# Side-chain changes in a minibinder against a Flavobacterium NTF2 family protein

The target is a nuclear transport factor 2 (NTF2) family protein from Flavobacterium, or possibly one domain of it, and the binder is a 64-residue miniprotein. All structures and binding outcomes described here are computed, and none is measured.

Target sequence: MKNIIIVFVLLTSAISTAQDKYPQSQKELKEKIIALDSKAFEMYNTCNLEQFSTFFTEDLEFYHDKAGYSKGLDKLIESMRNYICNDLNKKVLRKPLTNTFKVYPLEGYGAILTGEHEFYMVENNSEKKTGTAKFTHVWLLIDGTWKMSRILSYDHKATE

Starting binder sequence: QDDDPNSIEVLITDSDGNEFEAKFKKDPKTAFDFPLVFERIDKFLEYLKKKTGKTYFFRLLYFF

A model of the two together, with the target as the first chain:
């Protein structure tokens, strides 16, 4: 005689995914977008291209006054891998000029960030400014996650 | 300050560790596609390798 008691315990795990809602005020929107910019460009500055890519839509469009245009996240990441992040001993840093930042709502679905930033080449703990530029980024709130969908980079001025 | 909107400034390094800045004029027919702009620069550096026997690579000075 085999007495087998099979107890099926249904473990339902509520996997809570953090989803952002559209901010209720201009102040909260501005704070959110500036924080996103800081986090994304920390990944840029450390060449963490895997995490950097998570801040963008797959079909992003990039308009650069010096380099030109491209469509697609894959082309952005390949360009960064090959021409920015190709030597760990020489880093290109982006430094925001946060006093220039303006955030304009795309009410309910996104935001436009405009501002200015500087670029530096860093080698052997020595920084050399390489240029300045103006930018406009379009951020979209897609299924609870903020992603940059348009990159406009303009008025680039190289440092002598 | 050089403010030529039709050129891109890059840093070139040779296999001896010498560095120099260079400006590349964009071809108006391909300037709309920056992966192609960068590919053309790489092709020029491969030409230099054939002529000098040195390896060259370039880096962007700014990209965003």
């Amino acid at each position: 005689m085999k007495n087998i008691i099979i107890v099926f315990v249904l473990l339902t795990s509520a996997i809570s995914t953090a989803q952002d809602k559209y901010p209720q005020s201009q102040k909260e929107l501005k704070e959110k977008i500036i924080a996103l910019d800081s986090k994304a460009f920390e990944m840029y500055n450390t060449c963490n291209l895997e995490q950097f890519s998570t801040f963008f839509t797959e079909d992003l469009e990039f308009y650069h006054d010096k380099a030109g245009y491209s469509k697609g996240l894959d082309k952005l990441i390949e360009s960064m891998r090959n021409y920015i992040c190709n030597d760990l001993n020489k880093k290109v840093l982006r430094k925001p000029l946060t006093n220039t930042f303006k955030v304009y709502p795309l009410e309910g679905y996104g935001a436009i960030l405009t501002g200015e930033h500087e670029f530096y080449m860093v080698e052997n703990n020595s920084e050399k400014k390489t240029g300045t530029a103006k930018f406009t980024h379009v951020w979209l709130l897609i299924d609870g996650t903020w992603k940059m969908s348009r990159i406009l980079s303009y008025d680039h001025k190289a440092t002598e | 300050q050089d403010d030529d909107p039709n050129s891109i400034e890059v840093l070139i390094t040779d296999s001896d560790g010498n560095e120099f800045e260079a400006k590349f004029k964009k071809d108006p027919k391909t300037a709309f596609d920056f992966p192609l702009v960068f590919e053309r620069i790489d092709k020029f550096l491969e030409y230099l390798k054939k002529k000098t026997g040195k390896t060259y690579f370039f880096r962007l000075l700014y990209f965003f």

The site comprises a hydrophobic pocket lined by Phe41, Tyr44, Phe52, Phe62 and Ile151, a stretch running from Asp65 to Ser70, and a helix bearing Lys75 and Tyr83, followed by a loop through Lys90. Three-letter residue names refer to the target unless assigned to the binder. Every change is made in the binder, on the best design so far, called the parent sequence.

Trial 1. The changes are leucine 11 to isoleucine and phenylalanine 38 to histidine. The leucine grazes Lys90 and Met121, while the helical phenylalanine rests against Ala67, Ser79 and Tyr83. When both are introduced, the complex is predicted to be weaker. No reliable binding mode emerges. A polar imidazole may suit this largely nonpolar patch poorly, although either change could be responsible.

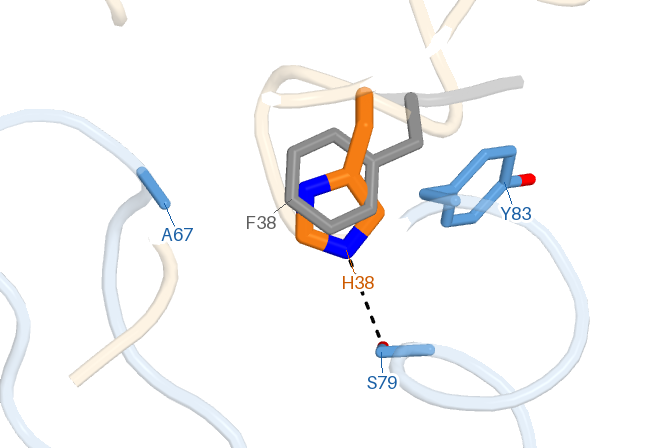
Phenylalanine 38 to histidine beside Ala67, Ser79 and Tyr83, with the old side chain gray, the new one orange and target residues blue. These views use one predicted model apiece and draw its polar contacts as dashes; the text counts only contacts that most of the models share.

Trial 2. Phenylalanine 38 to tyrosine is paired with phenylalanine 58 to leucine. Both original rings touch Tyr83, and the backbone at 58 hydrogen-bonds to Asn86. The variant is expected to be less able to bind the target. Its placement is uncertain, but an added hydroxyl or a lost ring could disturb the packing around Tyr83.

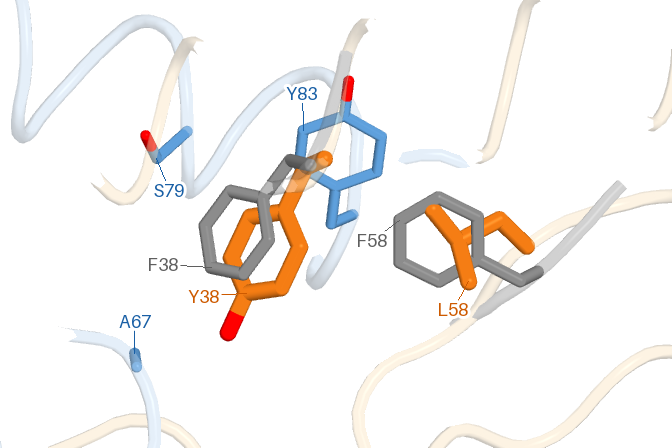
Phenylalanine 38 to tyrosine and phenylalanine 58 to leucine, with target Ala67, Ser79 and Tyr83.

Trial 3. The sole change is phenylalanine 34 to tyrosine, in the binder's helix. The phenylalanine contacts Phe62 and Ala67 through Ser70, and forms a backbone hydrogen bond with Tyr69. Computationally, the variant binds more favorably than the parent sequence, and it is carried forward. Tyrosine keeps these contacts, reaches Lys75 and Ser79, and hydrogen-bonds to the Leu76 backbone. Its hydroxyl probably supplies a polar anchor without sacrificing packing.

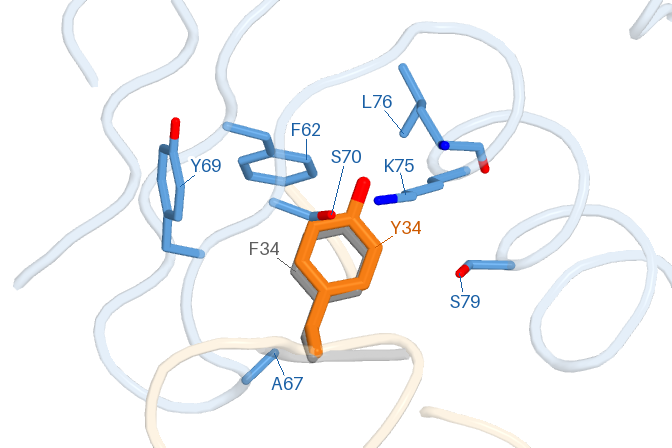
Phenylalanine 34 to tyrosine among target Phe62, Tyr69, Lys75, Leu76 and Ser79.

Trial 4. Aspartate 33 to arginine accompanies phenylalanine 58 to leucine. The aspartate hydrogen-bonds to Ser70, and the phenylalanine lies against Tyr83. The prediction is a large impairment. Arginine finds no lasting partner, while leucine keeps Tyr83 but loses the backbone bond to Asn86. The binder's Tyr34 also leaves Phe62 and Ala67, suggesting a disturbance beyond the changed positions.

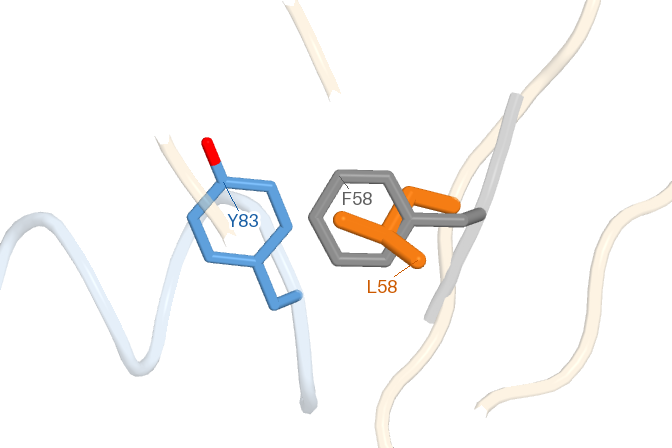
Phenylalanine 58 to leucine beside target Tyr83.

Trial 5. The changes are valine 37 to isoleucine and phenylalanine 63 to lysine. The valine only brushes Ala67, whereas the phenylalanine sits among Phe62, His64, Leu76, Ser79, Met80 and Ile84. Predicted binding strength is far lower than for the parent sequence. No dependable complex is obtained. Burying a charge in hydrophobic surroundings is the likelier cause, though the lysine is not tested alone.

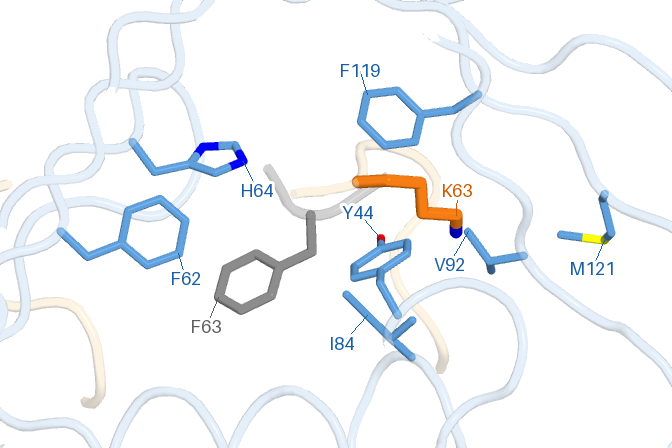
Phenylalanine 63 to lysine near target Tyr44, Phe62, His64 and Ile84.

Trial 6. Phenylalanine 58 to leucine is combined with leucine 60 to phenylalanine. Both original residues touch Tyr83, and the leucine also meets Ile84 and shares a backbone hydrogen bond with Tyr83. In the model, this binder holds the target much more loosely. Its position is unresolved. The swap preserves composition, so the location of each shape probably matters.

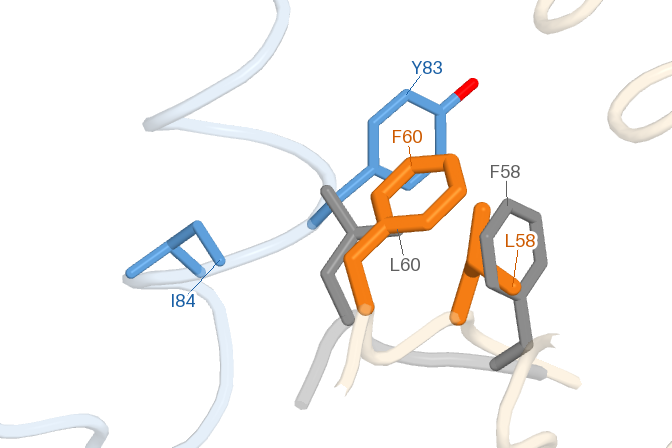
Leucine 60 to phenylalanine and phenylalanine 58 to leucine, with target Tyr83 and Ile84.

Trial 7. The changes are serine 7 to threonine and arginine 59 to lysine. The serine lightly touches Lys66, while the arginine hydrogen-bonds to Asn86 and the backbones of Ile84 and Lys90. With both introduced, the modelled complex is tighter, and the variant becomes the parent sequence. Both new residues keep their predecessors' contacts, and other binder residues lose contacts with Lys66, so the interactions do not explain the gain.

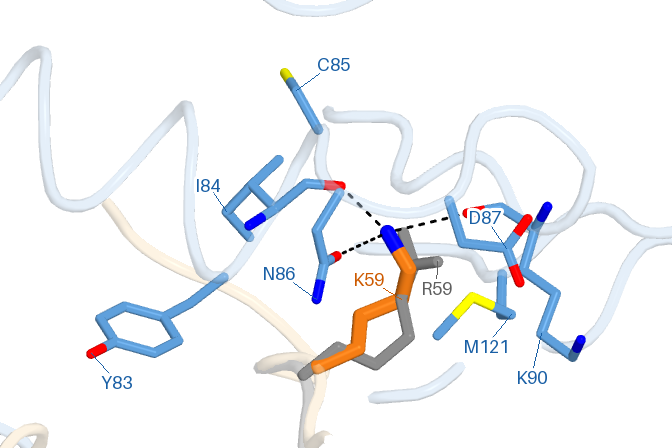
Arginine 59 to lysine beside target Ile84, Asn86, Lys90 and Met121.

Trial 8. Phenylalanine 58 to alanine is paired with phenylalanine 64 to leucine. The first ring touches Tyr83, and the second occupies the pocket formed by Phe41, Tyr44, Phe52, Phe56, Leu76, Ile151 and their neighbors. The variant is expected to be far less able to bind. No trustworthy arrangement is found. Both changes remove aromatic bulk, plausibly leaving the pocket underfilled and Tyr83 less covered.

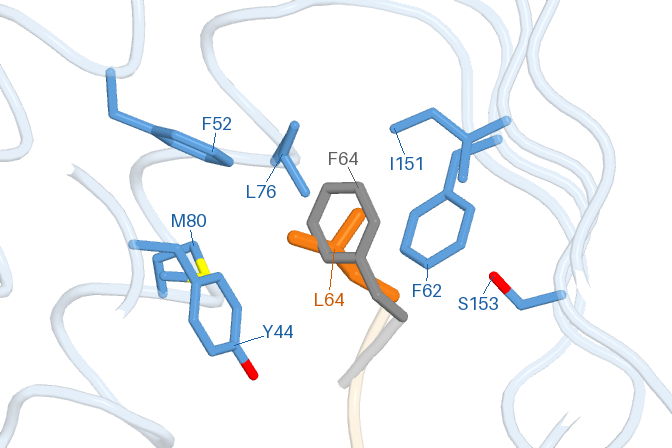
Phenylalanine 64 to leucine among target Tyr44, Phe52, Phe62, Leu76 and Ile151.

Trial 9. The changes are glutamate 21 to aspartate and leucine 60 to methionine. The glutamate forms a salt bridge with Lys128, and the leucine nestles against Tyr83 and Ile84. Computed binding compares very unfavorably with that of the parent sequence. The shorter aspartate loses the bridge, and methionine retains only the backbone bond to Tyr83. Lost reach and a poorer hydrophobic fit may both contribute.

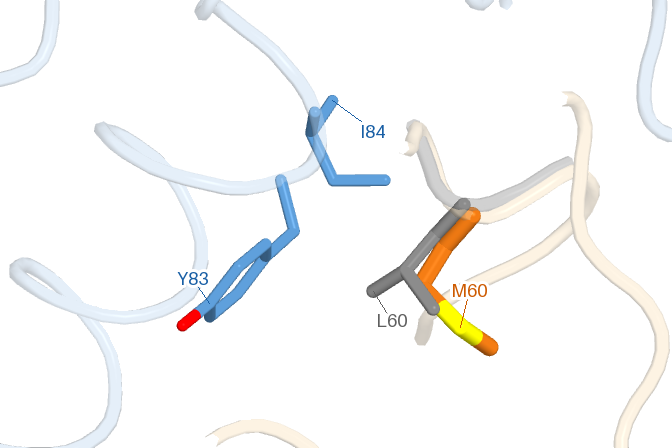
Leucine 60 to methionine beside target Tyr83 and Ile84.

Trial 10. Glutamate 19 to serine accompanies tyrosine 34 to glutamine. The glutamate pairs with Lys90 but lies near the like-charged Glu123, and the tyrosine spans Phe62, Ala67 through Ser70, and Ser79. The prediction is an improvement, and both changes are kept. Serine gives up the salt bridge but removes the repulsion. Glutamine loses Phe62, Ser79 and the Leu76 bond, yet hydrogen-bonds to Ser70 and the Gly68 backbone. Either change may account for the gain, and position 34 apparently does not need a ring.

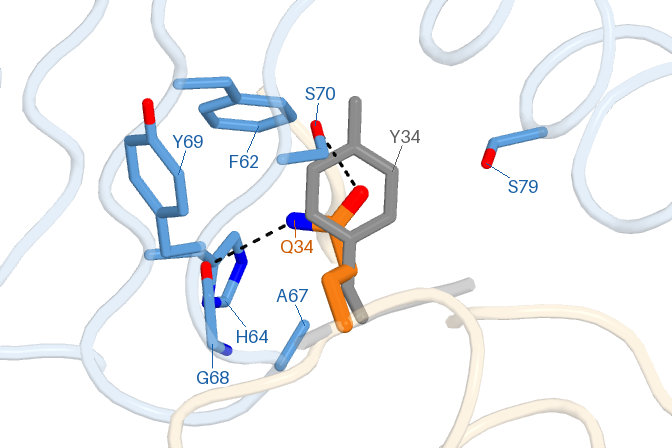
Tyrosine 34 to glutamine near target Phe62, Ala67, Gly68, Tyr69 and Ser70.

Trial 11. The only change is aspartate 3 to isoleucine. The aspartate touches Lys157 and hydrogen-bonds to the Ala158 backbone. Predicted binding strength is about level with the parent sequence, which is retained. Isoleucine makes no persistent contact, so these peripheral interactions appear dispensable.

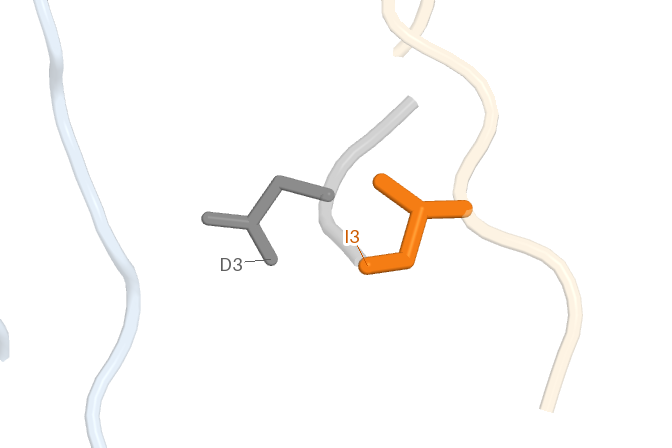
Aspartate 3 to isoleucine, with the old binder laid onto the new pose and no target residue near enough to draw.

Trial 12. The changes are proline 35 to glutamate and aspartate 42 to glutamate, both in the helix. The proline touches Lys75, and the aspartate contacts and hydrogen-bonds to Tyr83. In the model, this binder holds the target more tightly, and it becomes the parent sequence. The binder's Glu35 forms a salt bridge with Lys75, and its Glu42 preserves the Tyr83 bond. The new charge pair is a plausible reason, though its effect is not isolated.

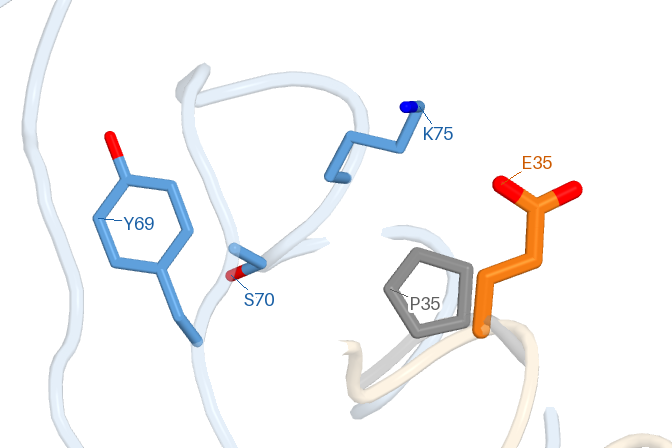
Proline 35 to glutamate with target Tyr69, Ser70 and Lys75.

Trial 13. Glutamate 9 to leucine is paired with phenylalanine 32 to histidine. The glutamate forms a salt bridge with Lys66, and the phenylalanine meets Tyr69 through both packing and a backbone hydrogen bond. With both introduced, the predicted complex is essentially no different, and neither is adopted. Leucine merely skims Ala158, while histidine keeps the backbone bond, which may matter more than the ring's packing.

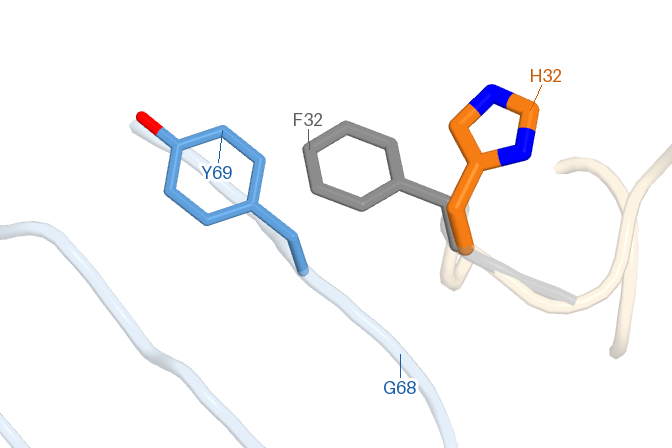
Phenylalanine 32 to histidine beside target Gly68 and Tyr69.

Trial 14. Phenylalanine 32 to histidine is now combined with phenylalanine 57 to lysine. The original rings lie against Tyr69 and against Asn86 and Asp87, respectively. The variant is expected to bind about as well as the parent sequence, which stands. Histidine again keeps its backbone bond. Lysine gains a salt bridge with Asp87 and a bond to the Asn86 backbone, perhaps only compensating for lost packing.

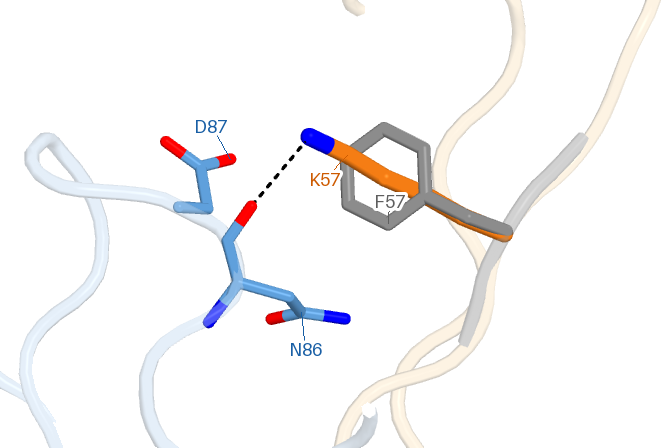
Phenylalanine 57 to lysine beside target Asn86 and Asp87.

Trial 15. The changes are aspartate 3 to asparagine and glutamine 34 to asparagine. The aspartate meets Lys157 and Ala158, while the glutamine follows Ala67 through Ser70 and hydrogen-bonds to the Gly68 backbone. Computationally, the variant binds less favorably than the parent sequence. Position 3 keeps only Lys157, and the shorter amide at 34 leaves Gly68 to bond with the Ala67 backbone. Since position 3 tolerates isoleucine, the shortening at 34 is the likelier cause.

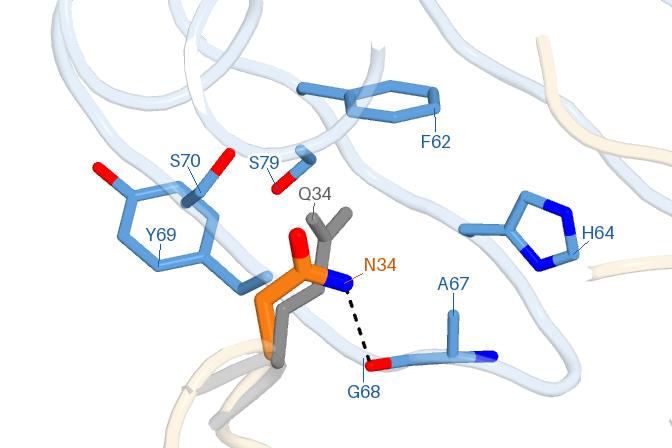
Glutamine 34 to asparagine near target Ala67, Gly68, Tyr69 and Ser70.

Trial 16. Glutamate 9 to leucine is combined with phenylalanine 57 to lysine, replacing the partners of Lys66 and of Asn86 and Asp87. The prediction is little net effect, and the parent sequence stays. The Lys66 bridge disappears, and the new lysine bonds to the Asn86 backbone and touches Asp87, this time without a salt bridge. Both positions seem permissive.

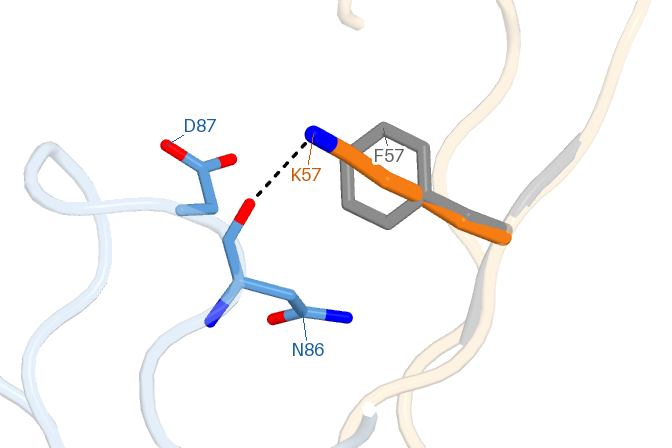
Phenylalanine 57 to lysine, with target Asn86 and Asp87.

Trial 17. The changes are aspartate 4 to asparagine and leucine 11 to methionine. The aspartate's backbone hydrogen-bonds to Lys66, and the leucine touches Lys90. Computed binding strength is roughly that of the parent sequence, so neither is kept. Asparagine preserves the bond, as expected of a main-chain interaction, and methionine additionally reaches Met121 without evident benefit.

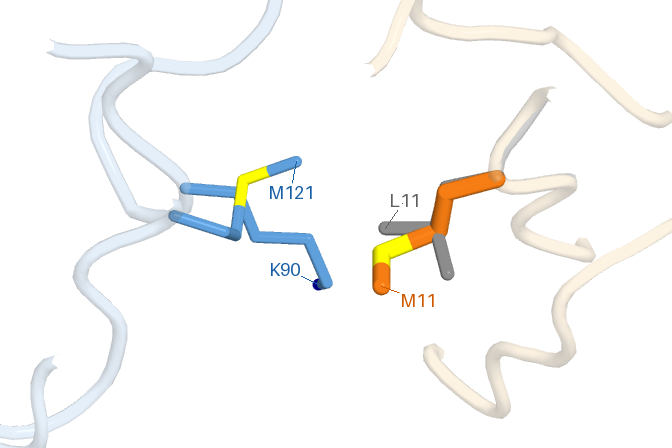
Leucine 11 to methionine beside target Lys90 and Met121.

The best design overall is that of trial 12, which has a confidently modelled interface and is predicted to bind far better than the starting binder. It differs from the start by carrying Thr7, Ser19, Gln34, Glu35, Glu42 and Lys59.

Final binder sequence: QDDDPNTIEVLITDSDGNSFEAKFKKDPKTAFDQELVFERIEKFLEYLKKKTGKTYFFKLLYFF

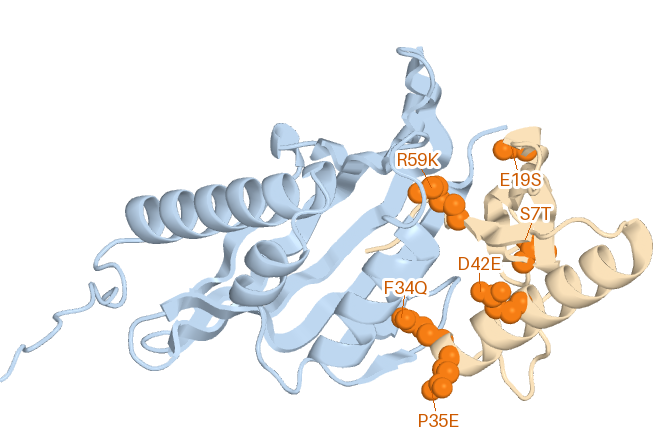
The whole final complex, with the target pale blue, the binder pale orange and side chains that differ from the start as orange spheres.

For this target, the predictions favor a hydrophobic anchor, with the binder's Phe63 and Phe64 in the pocket and its Phe38, Phe58 and Leu60 around the target's Tyr83. Every variant altering one of these fares worse, although each carries a second change. Around this anchor they favor polar side chains with sufficient reach: glutamine or tyrosine at 34 to bond with the target backbone, glutamate at 35 facing Lys75, an acid at 42 for Tyr83, and lysine at 59 against the Asn86 loop. Binder positions 3, 4, 9, 32 and 57 appear tolerant of the replacements tried.

The predictions argue against placing charge in the pocket, shrinking the anchoring rings or reshaping the binder's Leu60. More tentatively, they disfavor shortening the side chains at 21 and 34, putting arginine at 33, or leaving an acid at 19 close to the target's Glu123.